Nanobody substitutions at a helix-and-strand surface of CbiX

An arginine projecting from a helix is the most distinctive residue of this site on the cobalamin biosynthesis protein CbiX from Desulfovibrionales. All three binding loops (CDRs) of the starting nanobody converge on it.

Target sequence: MKKTGMIVLGHGSRRREAARQFEEMVRRVAGSLPQVVVVPAFFSLGQPDLPTQVQILESHGCGRIVIMPYFLYNGVHIEKDIPALLAELERRYPHLDFVLQPTLENDPAMERLVLERLQDAITL

Starting nanobody: EVQLVESGGGVVQPGRSLRLSCAASGFTFSISDMHWVRQAPGKGLEWIGNISPGGTPQYNPSLKSLVTISRDDSTNTLYLQMNSLRAEDTAIYYCAKSDLFVAGPAGIDYLAYWGKGTLVTVSS

Folding the sequences together gives this model.
Amino acid sequence: MKKTGMIVLGHGSRRREAARQFEEMVRRVAGSLPQVVVVPAFFSLGQPDLPTQVQILESHGCGRIVIMPYFLYNGVHIEKDIPALLAELERRYPHLDFVLQPTLENDPAMERLVLERLQDAITL
Amino acid sequence: EVQLVESGGGVVQPGRSLRLSCAASGFTFSISDMHWVRQAPGKGLEWIGNISPGGTPQYNPSLKSLVTISRDDSTNTLYLQMNSLRAEDTAIYYCAKSDLFVAGPAGIDYLAYWGKGTLVTVSS
């Protein structure tokens, strides 16, 4: 079966601290997944970008690439820009299987977290 | 040229502690994920852990209580502290890095630059 590599794809930030916090979160996730490599990538602001990480994973023998977009909403990036970029990557790497995971939009786990934080503020 | 030079190995009695060092040059150490890996005689590679540019370590769960990974960016040095050494800890210990933002145990297949290793023998 094809070797899987995983990419957590963030928008990026001009603020270096926000980019570092994102990277550290991805490192923590990678530490909890001993079976597969998990690396960060940035869509807009920062390095490495998605094409760079795809190339490196492919060069190390990955045949299946899972992309998890770290976005709260299915905005223009999710509906237009990322699909267009994936189509180009699929043409460039016809032997790779790409899997695009859903974003965090409308995820029950995120909704529960919001509820918990609001409840905490009520009960001071 | 990337160079990684391990030191601090040798013969040590069971129950003792040992600190290994890895001197790094030829790349920007302060922004690199660094790894420790070992290989016991006749065995495969065993990932010990990694440390992020921010100084946050992750460990192989089976070794977590026995080792501490640290870094000193002012001297470009990676450290491995090992405590309560046992005969089964006899191995060649390597420091390594990848060109990726690689963390976690699955990252071992993506480590592109390795030191020559330092031998630790735990023996009476």

All structures and outcomes here come from computational prediction, not measurement, and real binding may differ. Numbering is sequential along each chain and follows no antibody scheme.

The arginine, target R27, forms a salt bridge with binder D33 in CDR1 and lies against binder S52, P53 and A103. In CDR2, S52 hydrogen-bonds to target E24, and Q58 to the backbone of R27. In CDR3, F101 rests on target E23, P40 and P48, while Y110 covers a largely nonpolar patch edged by target K3 and H60. Every substitution is made in the nanobody, and each design is compared with the template, the best design so far.

1. With F101G and D109Q, the modelled interface deteriorates sharply. Glycine removes the CDR3 ring that lies on target E23, P40 and P48, and the variant cannot be placed reliably. Binder D109 only grazes target K3 and H60, so the missing ring is the likelier cause, although the two changes are not separated.

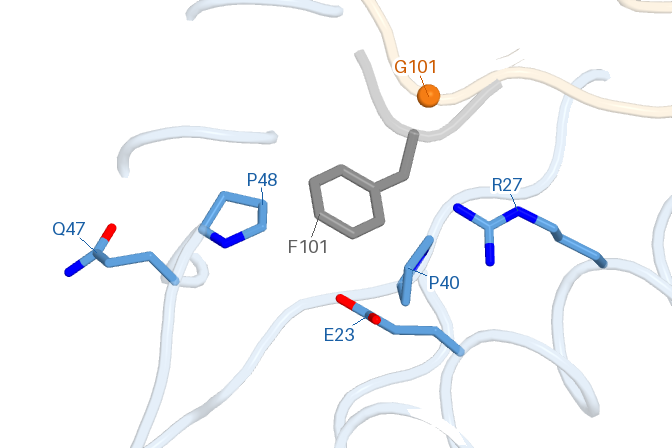
F101G near target E23, R27, P40 and P48, with the old side chain in gray, the new in orange and target residues in blue. Throughout, dashed lines are the polar contacts of just the one model drawn; the discussion ignores those that don't recur across predictions.

2. L100Y with G104D underperforms in silico. In the template, L100 contacts target I56 and G104 skims target helix residues A30 and G31. The variant has no dependable pose, so crowding by the ring or the aspartate is only a possible explanation.

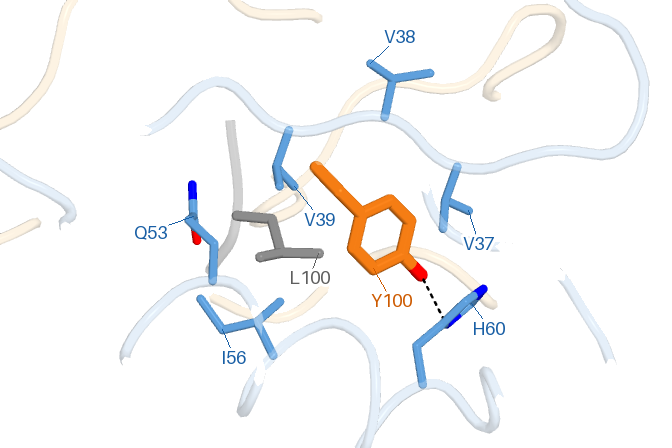
L100Y beside target V39, Q53, I56 and H60.

3. T56N and Y110F together improve predicted binding. Binder T56 scarcely reaches target E24, whereas the asparagine amide lies against it and forms a hydrogen bond. Lacking the hydroxyl, F110 stays on target V37, L57 and H60 but leaves K3 and C62. Binder D109 gains a salt bridge with target K3, and Q58 a hydrogen bond to the backbone of target G31. The new polar contacts may explain the gain, and both substitutions enter the template.

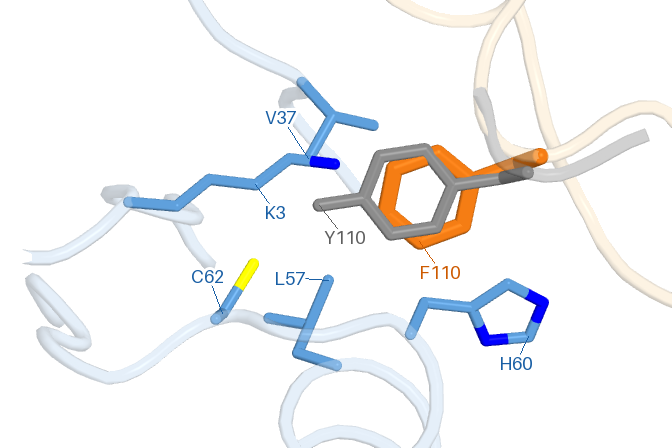
Y110F among target K3, V37, L57, H60 and C62.

4. A103F with A106V greatly reduces predicted binding and leaves no reliable pose. These CDR3 alanines sit directly on the target, A103 on R27 and A106 on V36 and V37. A methyl group may be all that fits comfortably at one or both positions.

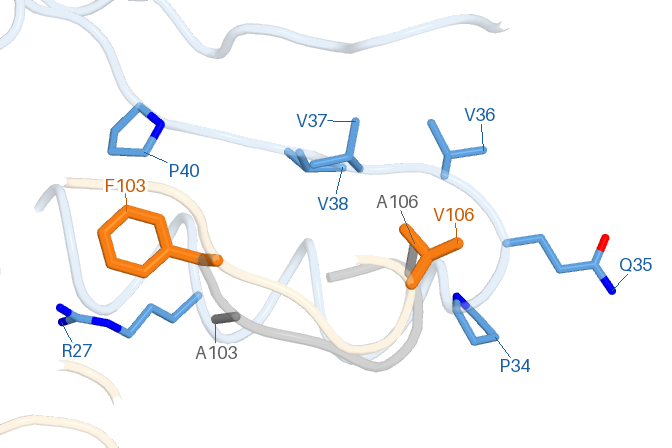
A103F and A106V near target R27, P34, V36 and V37.

5. After S52G and N56S, predicted binding is essentially unchanged, and the template stays. Both CDR2 positions lose their hydrogen bonds to target E24. Binder Q58 exchanges its bonds to the target backbone for packing against R27 and R28. Either the E24 bonds contribute little, or the rearrangement compensates for them.

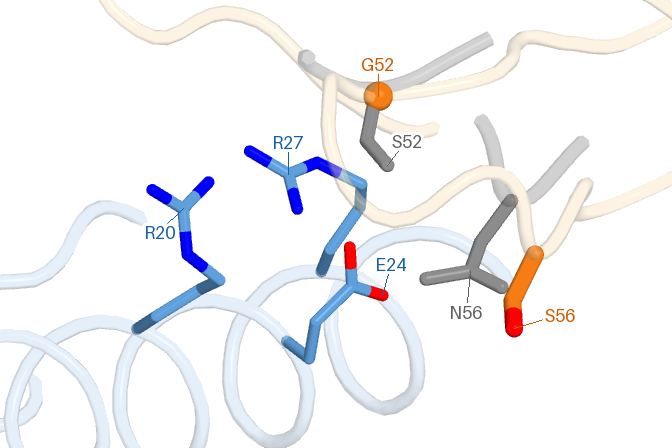
S52G and N56S facing target R20, E24 and R27.

6. The design carrying P53R and F110V underperforms by a wide margin in silico. No trustworthy pose emerges. Valine is probably too short to span target V37, L57 and H60 as the ring does, while arginine brings bulk and like charge close to target R27, which the proline only brushes.

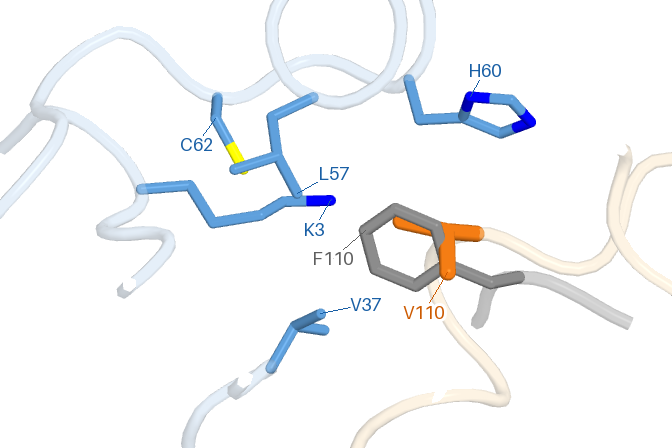
F110V with target V37, L57 and H60.

7. S52L and F110E cause the modelled interface to deteriorate severely, and its geometry becomes uncertain. Leucine replaces a small polar residue tucked against target E24 and R27, and glutamate puts a charge where a ring meets the nonpolar target residues V37 and L57. Either mismatch could be responsible.

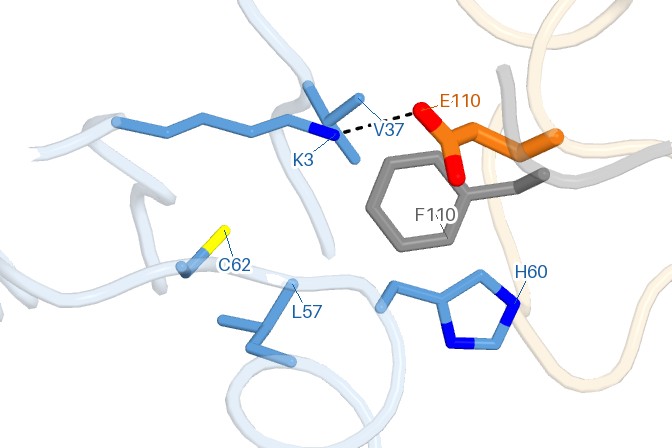
F110E with target K3, V37, L57 and H60.

8. Predicted binding is reduced by F101W and A106I. In this template, F101 contacts target E23, V26, R27, V39 and P40, but the larger indole settles on Q47, P48, T52 and I56. Binder I106 keeps target V37 and loses V36. Binder A103 also leaves target R27, and F110 trades target L57 for C62, suggesting that the added bulk displaces CDR3.

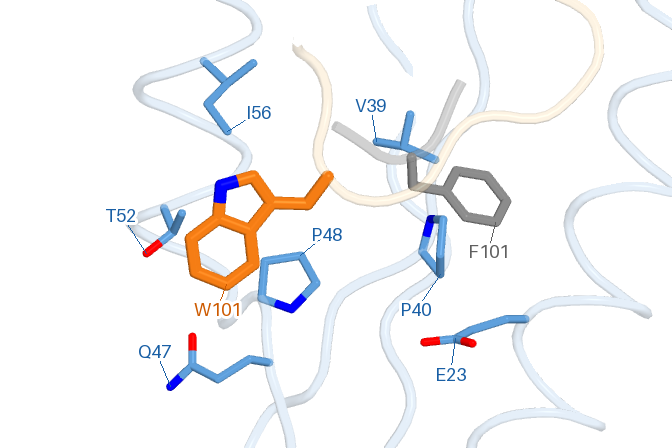
F101W among target E23, P40, Q47, P48, T52 and I56.

9. N56T with G104S strongly underperforms in silico and yields no credible pose. The asparagine that bonds to target E24 is gone, but the starting design docks with threonine here. Suspicion therefore falls more on G104S, since the loop may need glycine's small size or backbone freedom to pass target A30 and G31.

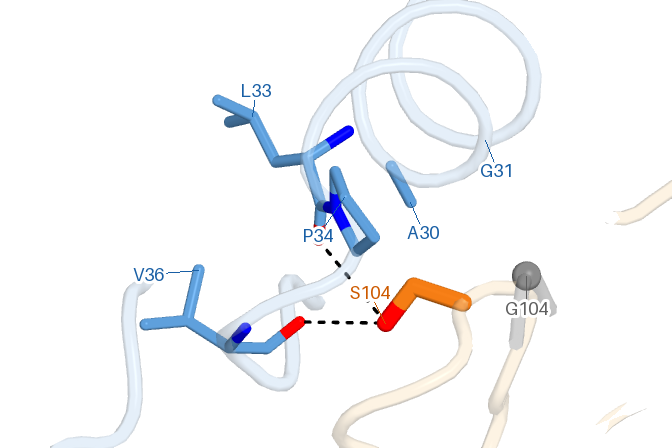
G104S beside target A30, G31, L33 and P34.

10. With F101M and A112D, the modelled interface improves. The flexible methionine retains target E23 and P40 while giving up the ring's contacts with V26, R27 and V39. Binder A112 has no consistent partner, whereas aspartate hydrogen-bonds to target H60. That bond may offset the lighter packing and the loss of the bond from binder Q58 to target G31, though neither substitution is tested alone. Both are carried forward.

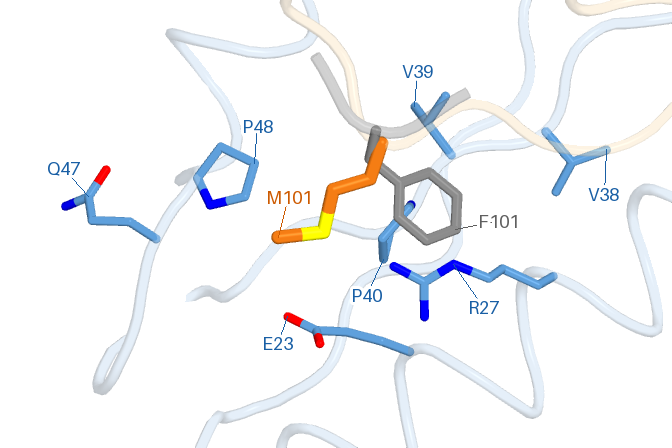
F101M near target E23, R27, V39, P40 and P48.

11. L100G with F110H outperforms the template in silico. Position 100 gives up side-chain contact with target I56, and its backbone now hydrogen-bonds to target Q53. Histidine keeps a ring against target K3, V37 and H60, loses L57 and adds a hydrogen bond to K3, whose salt bridge with binder D109 disappears. Glycine may allow a closer backbone approach, and a polar ring plausibly suits the patch's charged edge. This design becomes the template.

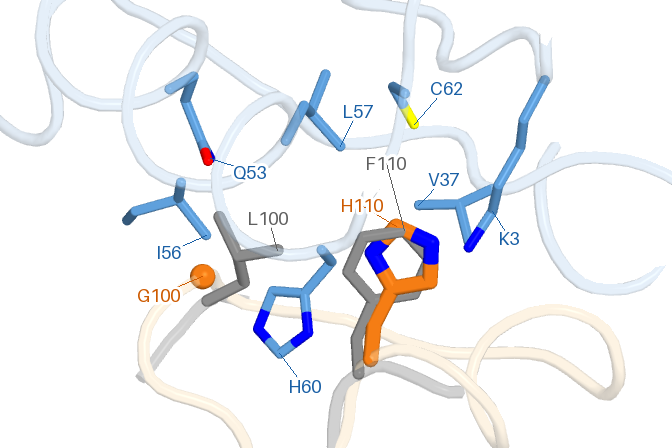
L100G and F110H with target K3, V37, Q53, I56 and H60.

12. M101W and D109Q reduce predicted binding. Tryptophan keeps target P40 and P48 but loses methionine's contact with E23, and position 109 remains marginal to the interface. Binder H110 gains a hydrogen bond to target H60 and D112 packs against it, without making up the difference. As in design 8, the indole appears poorly matched to the E23 side of this surface.

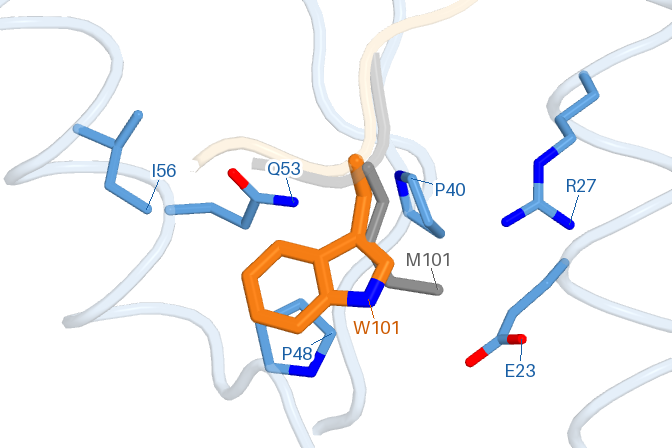
M101W near target E23, P40 and P48.

13. With S52K and V102I, predicted binding is sharply reduced and the nanobody has no well-defined placement. Lysine could in principle pair with target E24, but it is long and shares the charge of the neighbouring R27. Enlarging binder V102, which rests on target V37, may also contribute.

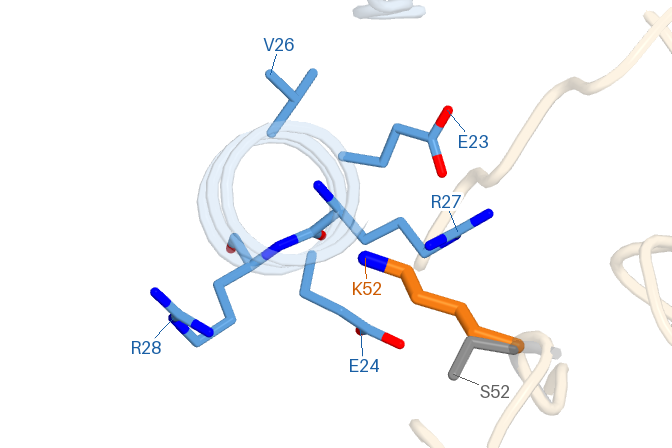
S52K laid onto the template's pose, beside target E24, R27 and R28.

14. G100L and M101F restore two starting residues, and the modelled interface deteriorates. Leucine lies against target V39, I56, L57 and H60, but the backbone bond to Q53 is lost. Phenylalanine holds target P40 and P48 without E23. Broader nonpolar contact thus brings no net benefit, even with a new hydrogen bond from binder H110 to target H60.

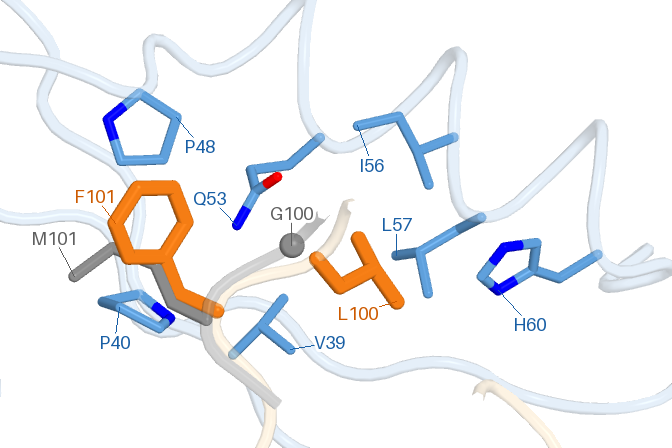
G100L and M101F among target V39, P40, P48, Q53 and I56.

15. The combination of N56K and D109A underperforms in silico. Lysine gives up the hydrogen bond to target E24 and places its positive charge near target R28. Position 109 only skirts target K3 and H60 before and after. Because design 5 tolerates losing the E24 bond, repulsion is the more plausible cause.

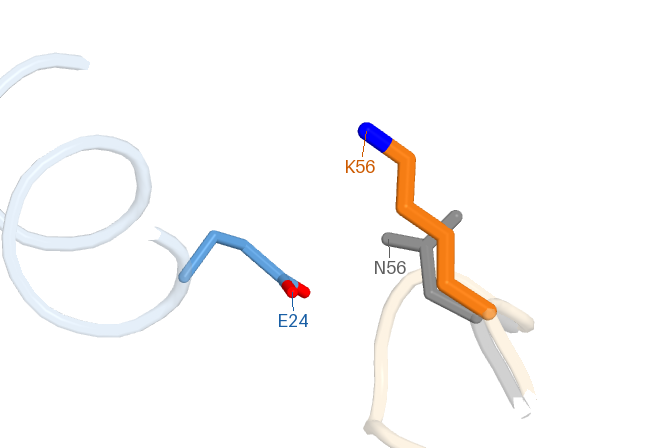
N56K next to target E24.

16. G100V with A106W makes the modelled interface deteriorate drastically, with no convincing pose. A branched side chain at position 100 may obstruct the backbone's approach to target Q53, and tryptophan is far larger than the alanine that meets target V36.

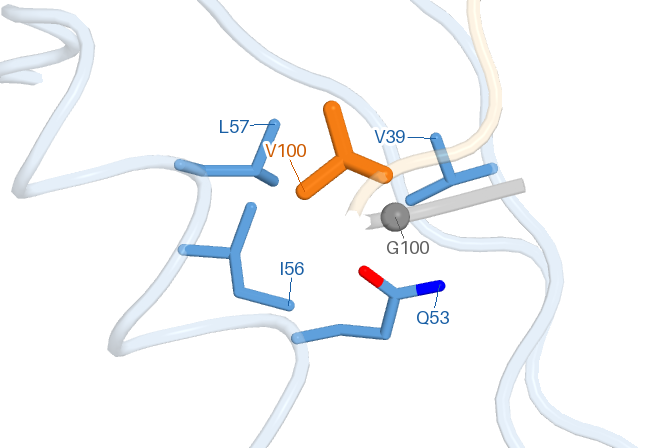
G100V laid onto the template's pose, near target V39, Q53, I56 and L57.

17. For S52F and P105G, predicted binding is greatly reduced, and the new contacts cannot be assigned. Phenylalanine, like leucine and lysine, probably overfills the serine's space beside target E24 and R27. Glycine removes the proline ring that contacts target G31 and P34, and may also loosen CDR3.

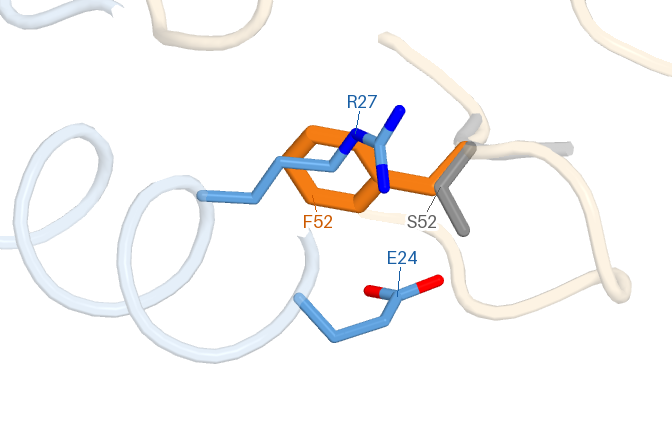
S52F laid onto the template's pose, beside target E24 and R27.

18. D33Q with H110Q underperforms heavily in silico and gives no reliable complex. Neutral glutamine cannot reproduce the salt bridge to target R27. At position 110 it can still form hydrogen bonds, but lacks the flat ring that lies on target K3, V37 and H60. Either loss may account for the result.

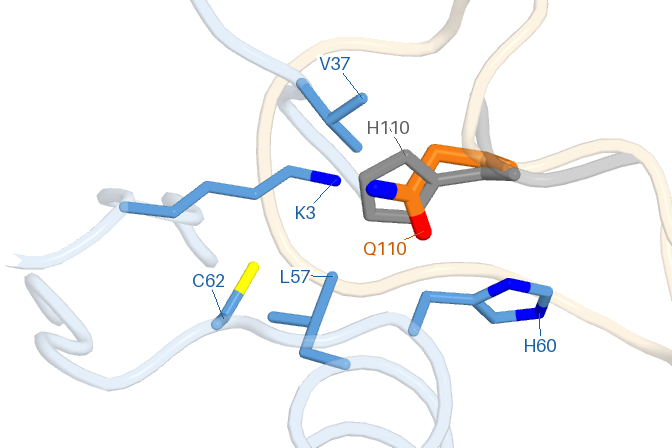
H110Q laid onto the template's pose, among target K3, V37 and H60.

Design 11 is the best overall. It carries T56N, L100G, F101M, Y110H and A112D and far outperforms the starting nanobody in silico, although its interface is predicted with only moderate confidence.

Final nanobody: EVQLVESGGGVVQPGRSLRLSCAASGFTFSISDMHWVRQAPGKGLEWIGNISPGGNPQYNPSLKSLVTISRDDSTNTLYLQMNSLRAEDTAIYYCAKSDGMVAGPAGIDHLDYWGKGTLVTVSS

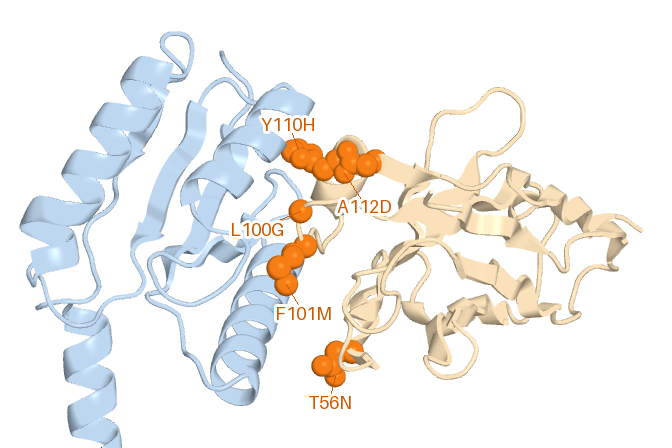
The final complex, with the target in pale blue, the nanobody in pale orange and side chains that differ from the start as orange spheres.

The predictions favor a binder that surrounds target R27 with an acidic residue at position 33 and compact residues at 52, 53 and 103. Asparagine at binder position 56 reaches target E24, though that bond appears dispensable. In CDR3, they favor glycine at 100 for a backbone bond to target Q53, and a flexible, medium-sized nonpolar side chain at 101 across target E23, P40 and P48. They also favor a ring at 110, preferably histidine, against target K3, V37 and H60, with aspartate at 112 bonding to H60.

The features to avoid in the binder are bulk at 52, 103 and 106, any side chain at 104, glycine or tryptophan at 101, loss of the ring at 110, and positive charge near target R27 and R28. Because every design changes two positions, each of these preferences is an inference from paired substitutions.